Replacements in a minibinder against a bacterial GatB/YqeY domain-containing protein

Target sequence: MVDDGSAMSTNLEAQLREQLTAAIKAKDLRTANLIRMINTKIMERRTAKGFTGTVDDALILDVIATYKKSMEKARAEYASAGERGKEQIAEIEFEVAWCSKFLPQGLSEAELREAVVKVVAELPSKDPKMAGRVIGAIKKQFGDRADAQLAKKFAEEELAKG

Starting binder sequence: MESSREEARAVIRFLLKVLEAIIVSDDPEEIEVIAESAFFFAMRKLRPYAGSKFAIKLAEIKRDLKEALKMDREDRVRVIKDLKRRLKEILQ

Backbone model:
């Protein structure tokens, strides 16, 4: 009779289970498959060689965050495929939005644009070559709270205003 | 590159087994969830190794399978046999 749950791990595990049950009942295969993928990633962590911890909310959040980053990279790849990739981009945007509901609230688009504008204003010049410096400053200040693709987009837009 | 090809082959072989199970089924609606899940996982598992164009081909096959499951058995089997051929071509 080992209680391996903490209040945090119990909360997130219960949320995933409830959402999966609801998705199956609603025949929402997209959401059900996404949750099953997350559960598979959690199981991979639990069974990885060298794992000595417990499955708690922190581990589950890390799985979700890692999956979100993988999907953001996939979105960029599908964008380069043009029209043939648009269906996959739509699926990825759904998955990214779902992941974001669980993660610590990141900067809104407005907050991120304001931060980018501030960083660009502090540069010695508005040279498009500075995009990497702007992105680096944003990541240093906000970490994972700043959407990397949006930050790049806003940095490039702001620097182009010359 | 050669390790990515071996993993793609294994996933494609798995999908071929799923399609064969659908062909022999008397009630393909019971396995629709299984087929949808298999392609969902295959497309996501293979994308890092084989690229977005490969995943797009799988998505197109999945879409055609979903339409085939709405057909009468004779037409459904014929279409699925064609889908198996298209999957095997990806292995080449």

The target site was mostly helical. It included a largely nonpolar stretch (L29, N33, L34, M37), a surface around Y78 and R84, and the acidic residues E87, E91 and E95. The binder faced it with helices 2 and 3. Nothing was measured at the bench: all structures and effects on binding were computed. Each mutant was compared with the parent, meaning the best design up to that point.

1. F41→W/R44→Y/I56→S. In the starting binder, F41 lay against target R36 and M37, R44 touched M37 and formed a salt bridge with E95, and I56 rested on Y78 and R84. The mutant ranked far worse and had no reliable docked structure. Added bulk, lost charge and reduced nonpolar surface could each have contributed.

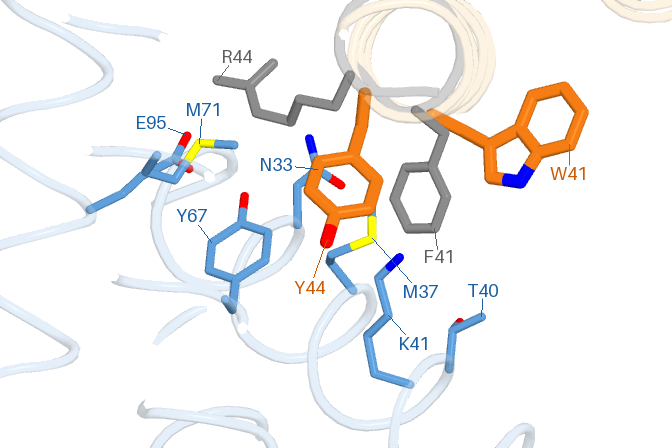
R44→Y and F41→W overlaid on the parent's pose near target M37, Y67 and E95, with old side chains gray, new ones orange and target residues blue. Dashes in these pictures mark polar contacts in a single prediction; the text counts only contacts that most of the models share.

2. F40→Y. Binder F40 sat against target N33, L34, M37 and E95. The replacement was predicted to be severely damaging, and the binder could not be placed with confidence. The parent's contacts did not explain so large an effect from an added hydroxyl.

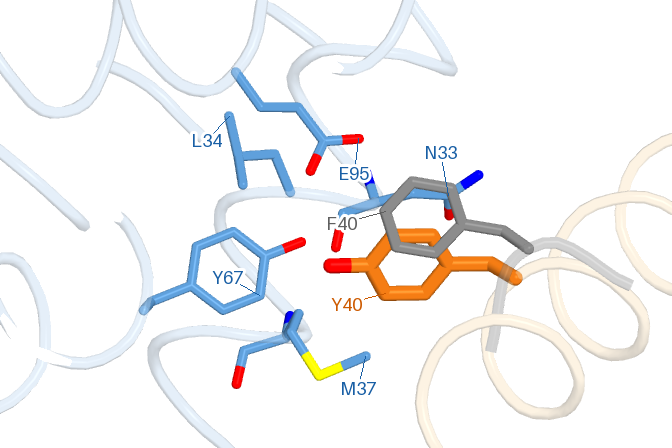
F40→Y overlaid on the parent's pose, with target N33, L34, M37, Y67 and E95.

3. K66→R. Binder K66, in helix 3, had no stable contact with the target. This mutant ranked better and became the parent. R66 formed a salt bridge with target E87, while binder M43 and A59 came to rest on Q88. Arginine's longer reach and broad charged group probably made the carboxylate easier to engage.

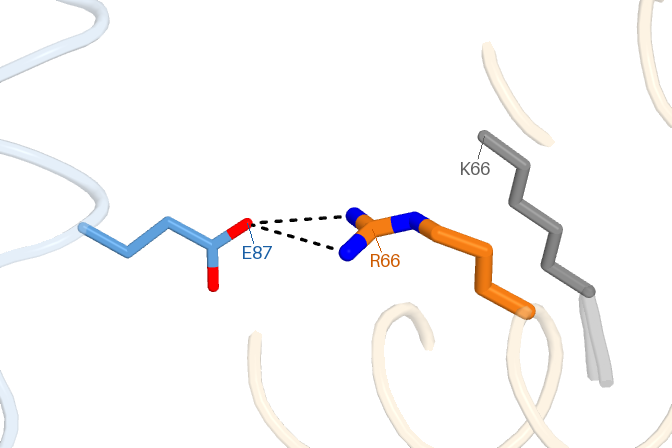
K66→R with target E87.

4. S52→E/R66→W. Binder S52 touched target E77 and Y78, and R66 paired with E87. Together the replacements ranked much worse, leaving the binding mode uncertain. A glutamate beside target E77 may have been repelled, and tryptophan could not keep the salt bridge, but the effects were not separated.

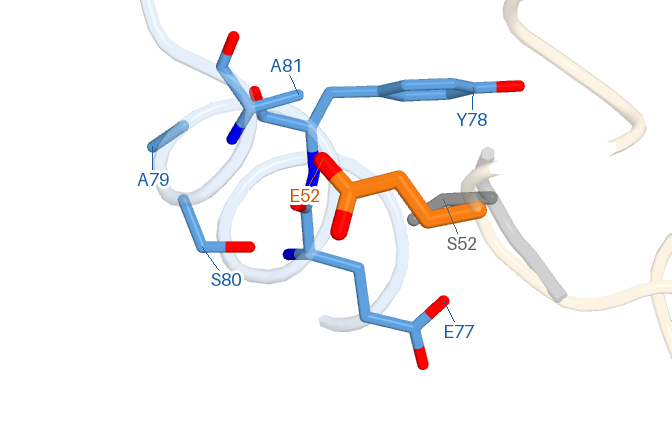
S52→E overlaid on the parent's pose, with target E77 through A81.

5. R44→I/I56→V. Binder R44 contacted target M37 and E95, while I56 lay on Y78 and R84. The prediction was strongly damaging, with no dependable pose. Isoleucine removed the charge facing E95 and valine shortened a packing side chain; either might have been responsible.

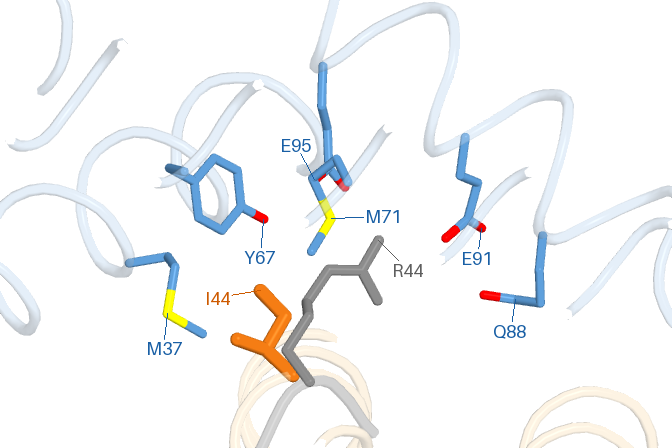
R44→I overlaid on the parent's pose, with target residues including M37, E91 and E95.

6. I56→P. This changed only the helix 3 residue resting on target Y78 and R84. It ranked far below the parent, and no convincing complex emerged. Proline lacks the backbone NH needed for helical hydrogen bonding, so it probably distorted the helix as well as reducing the packing surface.

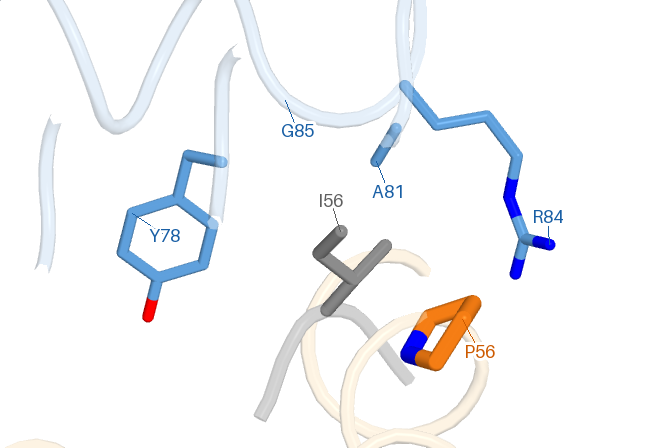
I56→P overlaid on the parent's pose, with target Y78, A81, R84 and G85.

7. E36→F/I56→V. Binder E36 leaned on target L29, and I56 on Y78 and R84. The pair was predicted to be highly damaging and gave no trustworthy placement. Valine at 56 had now appeared in two much poorer mutants, which suggested it was too short, although it was never tested alone.

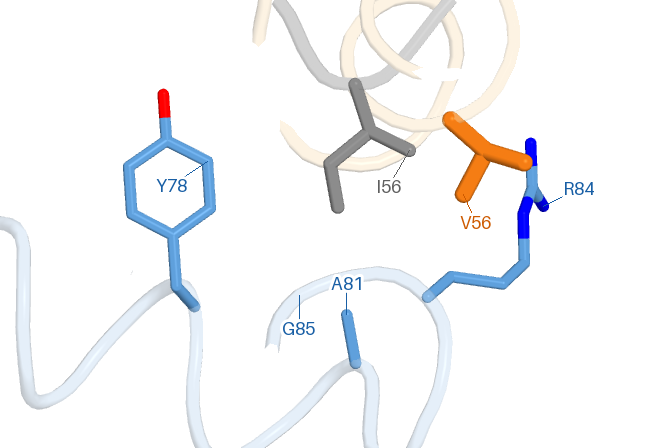
I56→V overlaid on the parent's pose, with target Y78, A81, R84 and G85.

8. F14→H/P28→A. Neither binder residue, in helices 1 and 2 respectively, made lasting contact with the target. The combination was predicted to be advantageous and was carried forward. The new residues also stayed clear of the target, but binder R44 gained a hydrogen bond to Y67, I56 reached A81, and V33 left L29. The benefit was presumably indirect, perhaps a small adjustment of the binder's helices, and could not be assigned to either replacement.

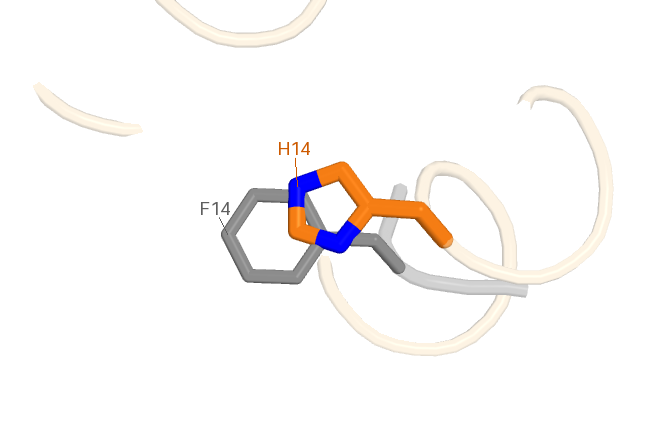
F14→H, with no target residue near enough to be drawn.

9. S52→L/I56→L. In this parent, binder S52 touched target E77, and I56 covered Y78, A81 and R84. The mutant ranked better, and both leucines were kept. L52 lay against Y78 as well as E77, while L56 retained the isoleucine's partners. Binder R47 lost its salt bridge with E77 and picked up M71. Leucine favors helices and offers nonpolar surface to a tyrosine ring, which may explain the joint gain.

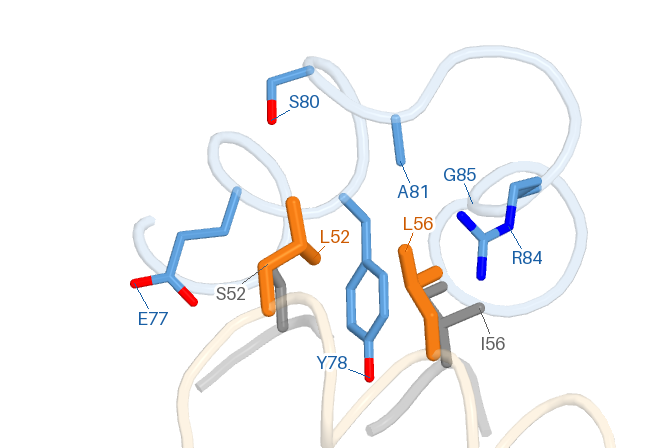
S52→L and I56→L with target residues including E77, Y78, A81 and R84.

10. E36→R/E60→R. Binder E36 touched target L29, and E60 formed a salt bridge with R84. Reversing both charges ranked far worse. The binder shifted, neither arginine found a steady partner, and binder R47 lost M71. Placing a positive charge opposite target R84 was a plausible cause, though the change at 36 may also have mattered.

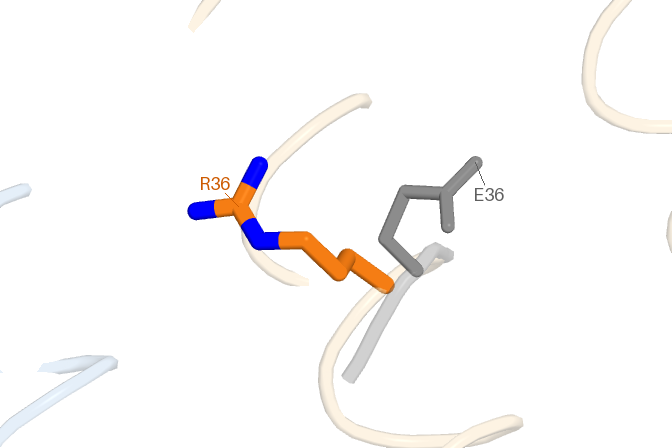
E36→R with the parent overlaid on the new pose and no target residue within drawing range.

11. R44→K/K62→R/L83→A. Binder R44 touched target M37, hydrogen-bonded to Y67 and paired with E91 and E95. Binder K62 also paired with E91, while L83, in helix 4, made no steady target contact. The set was predicted to be advantageous and became the parent. K44 kept its salt bridges and M37 contact, exchanging the Y67 bond for packing on M71. R62 still paired with E91, and A83 remained off the interface. Binder E29, F40 and R63 gained packing on target K27, E91 and E87 respectively, while R47 left M71. Lysine's slimmer tip may have fitted better between the methionines and glutamates, but no replacement was isolated.

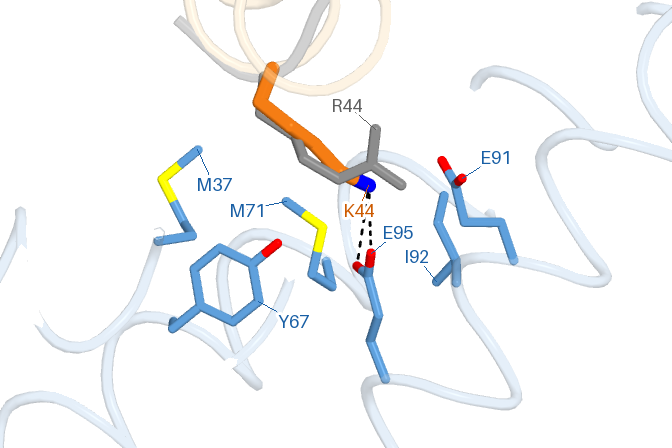
R44→K with target M37, Y67, M71, E91, I92 and E95.

12. R73→K/D82→E. Both binder residues were in helix 4, without persistent target contacts. These replacements were predicted to be tolerated, ranking about level with the parent, which was retained. Neither new residue engaged the target, and conserving both charges probably left little to change.

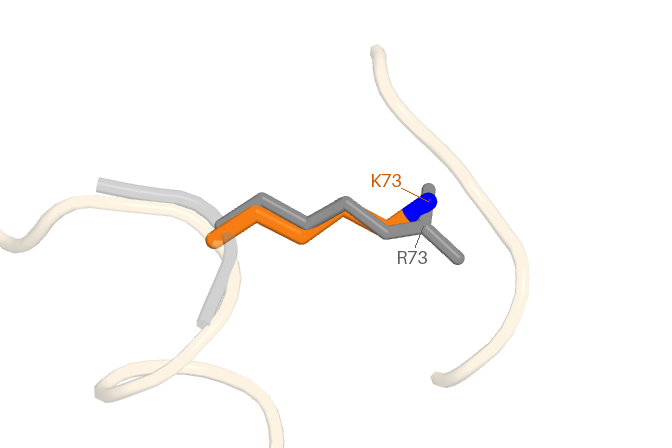
R73→K, with no target residue close enough to show.

13. F40→Y. Binder F40 now contacted target N33, L34, M37, E91 and E95. The ranking was essentially unchanged, and the parent stayed. Y40 lost L34 but hydrogen-bonded to Y67 and E95, possibly an even trade. The same replacement had been severely damaging in mutant 2, so its effect apparently depended on the rest of the binder.

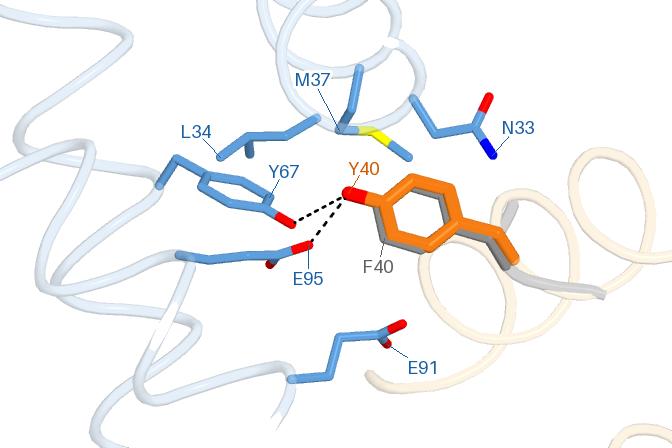
F40→Y with target N33, L34, M37, Y67, E91 and E95.

14. E36→Y. Binder E36 still rested on target L29. Tyrosine ranked worse and was not kept. It retained L29 and added a hydrogen bond to E91, and binder V33 regained L29. However, binder M43, L56 and R63 lost packing on target Q88, A81 and E87 respectively. Accommodating the ring may have loosened the interface elsewhere.

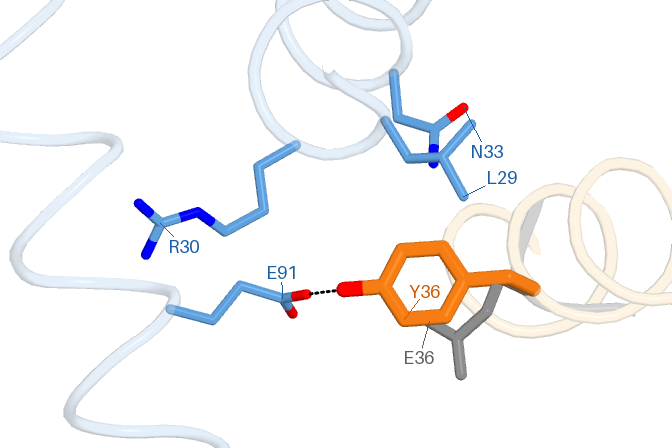
E36→Y with target L29, R30, N33 and E91.

15. S37→L/K44→F/R63→K. Binder S37 hydrogen-bonded to target N33, K44 touched M37 and M71 while pairing with E91 and E95, and R63 packed and paired with E87. Severe damage was predicted, and the docking was unreliable. Leucine could not make the serine's hydrogen bond, and phenylalanine removed the charge at 44. Either loss, or the shorter lysine at 63, could have contributed.

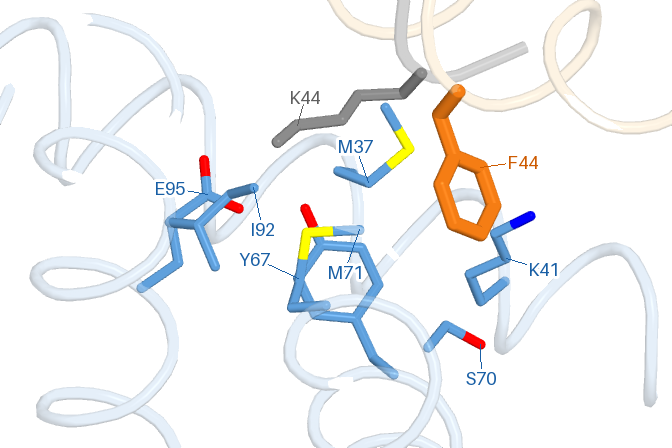
K44→F overlaid on the parent's pose, with target residues including M37, Y67, M71 and E95.

Mutant 11 was the best design overall, ranking far above the start with a confidently predicted interface. It carried F14→H/P28→A/R44→K/S52→L/I56→L/K62→R/K66→R/L83→A, although the salt bridge from binder R66 to target E87 was no longer among its steady contacts.

Final binder sequence: MESSREEARAVIRHLLKVLEAIIVSDDAEEIEVIAESAFFFAMKKLRPYAGLKFALKLAEIRRDLREALKMDREDRVRVIKDAKRRLKEILQ

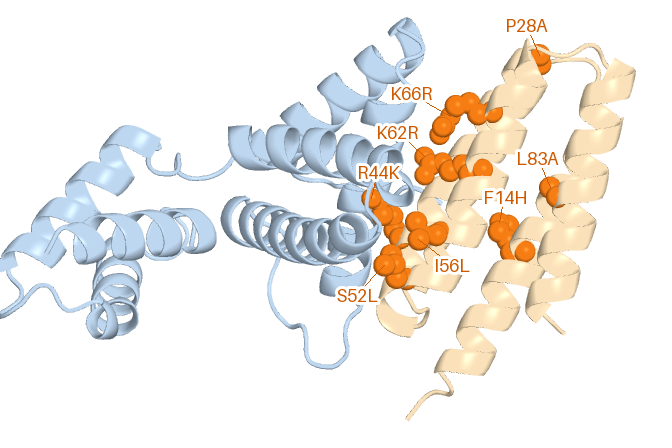
The final complex, with the target pale blue, the binder pale orange and side chains differing from the start as orange spheres.

For this target, the predictions favored aromatic side chains at binder 40 and 41 against target N33 and M37, with S37 hydrogen-bonding to N33. They favored leucines at binder 52 and 56 over target Y78, and complementary charges around this packing: binder K44 facing E91 and E95, R62 facing E91, R63 facing E87, E60 facing R84, and E29 facing K27.

They argued against proline at binder 56 and tyrosine in place of E36. With less certainty, because the replacements came in combinations, they also disfavored an uncharged residue at 44, a smaller one at 56, other bulky residues at 36, and like charges opposite target E77 or R84.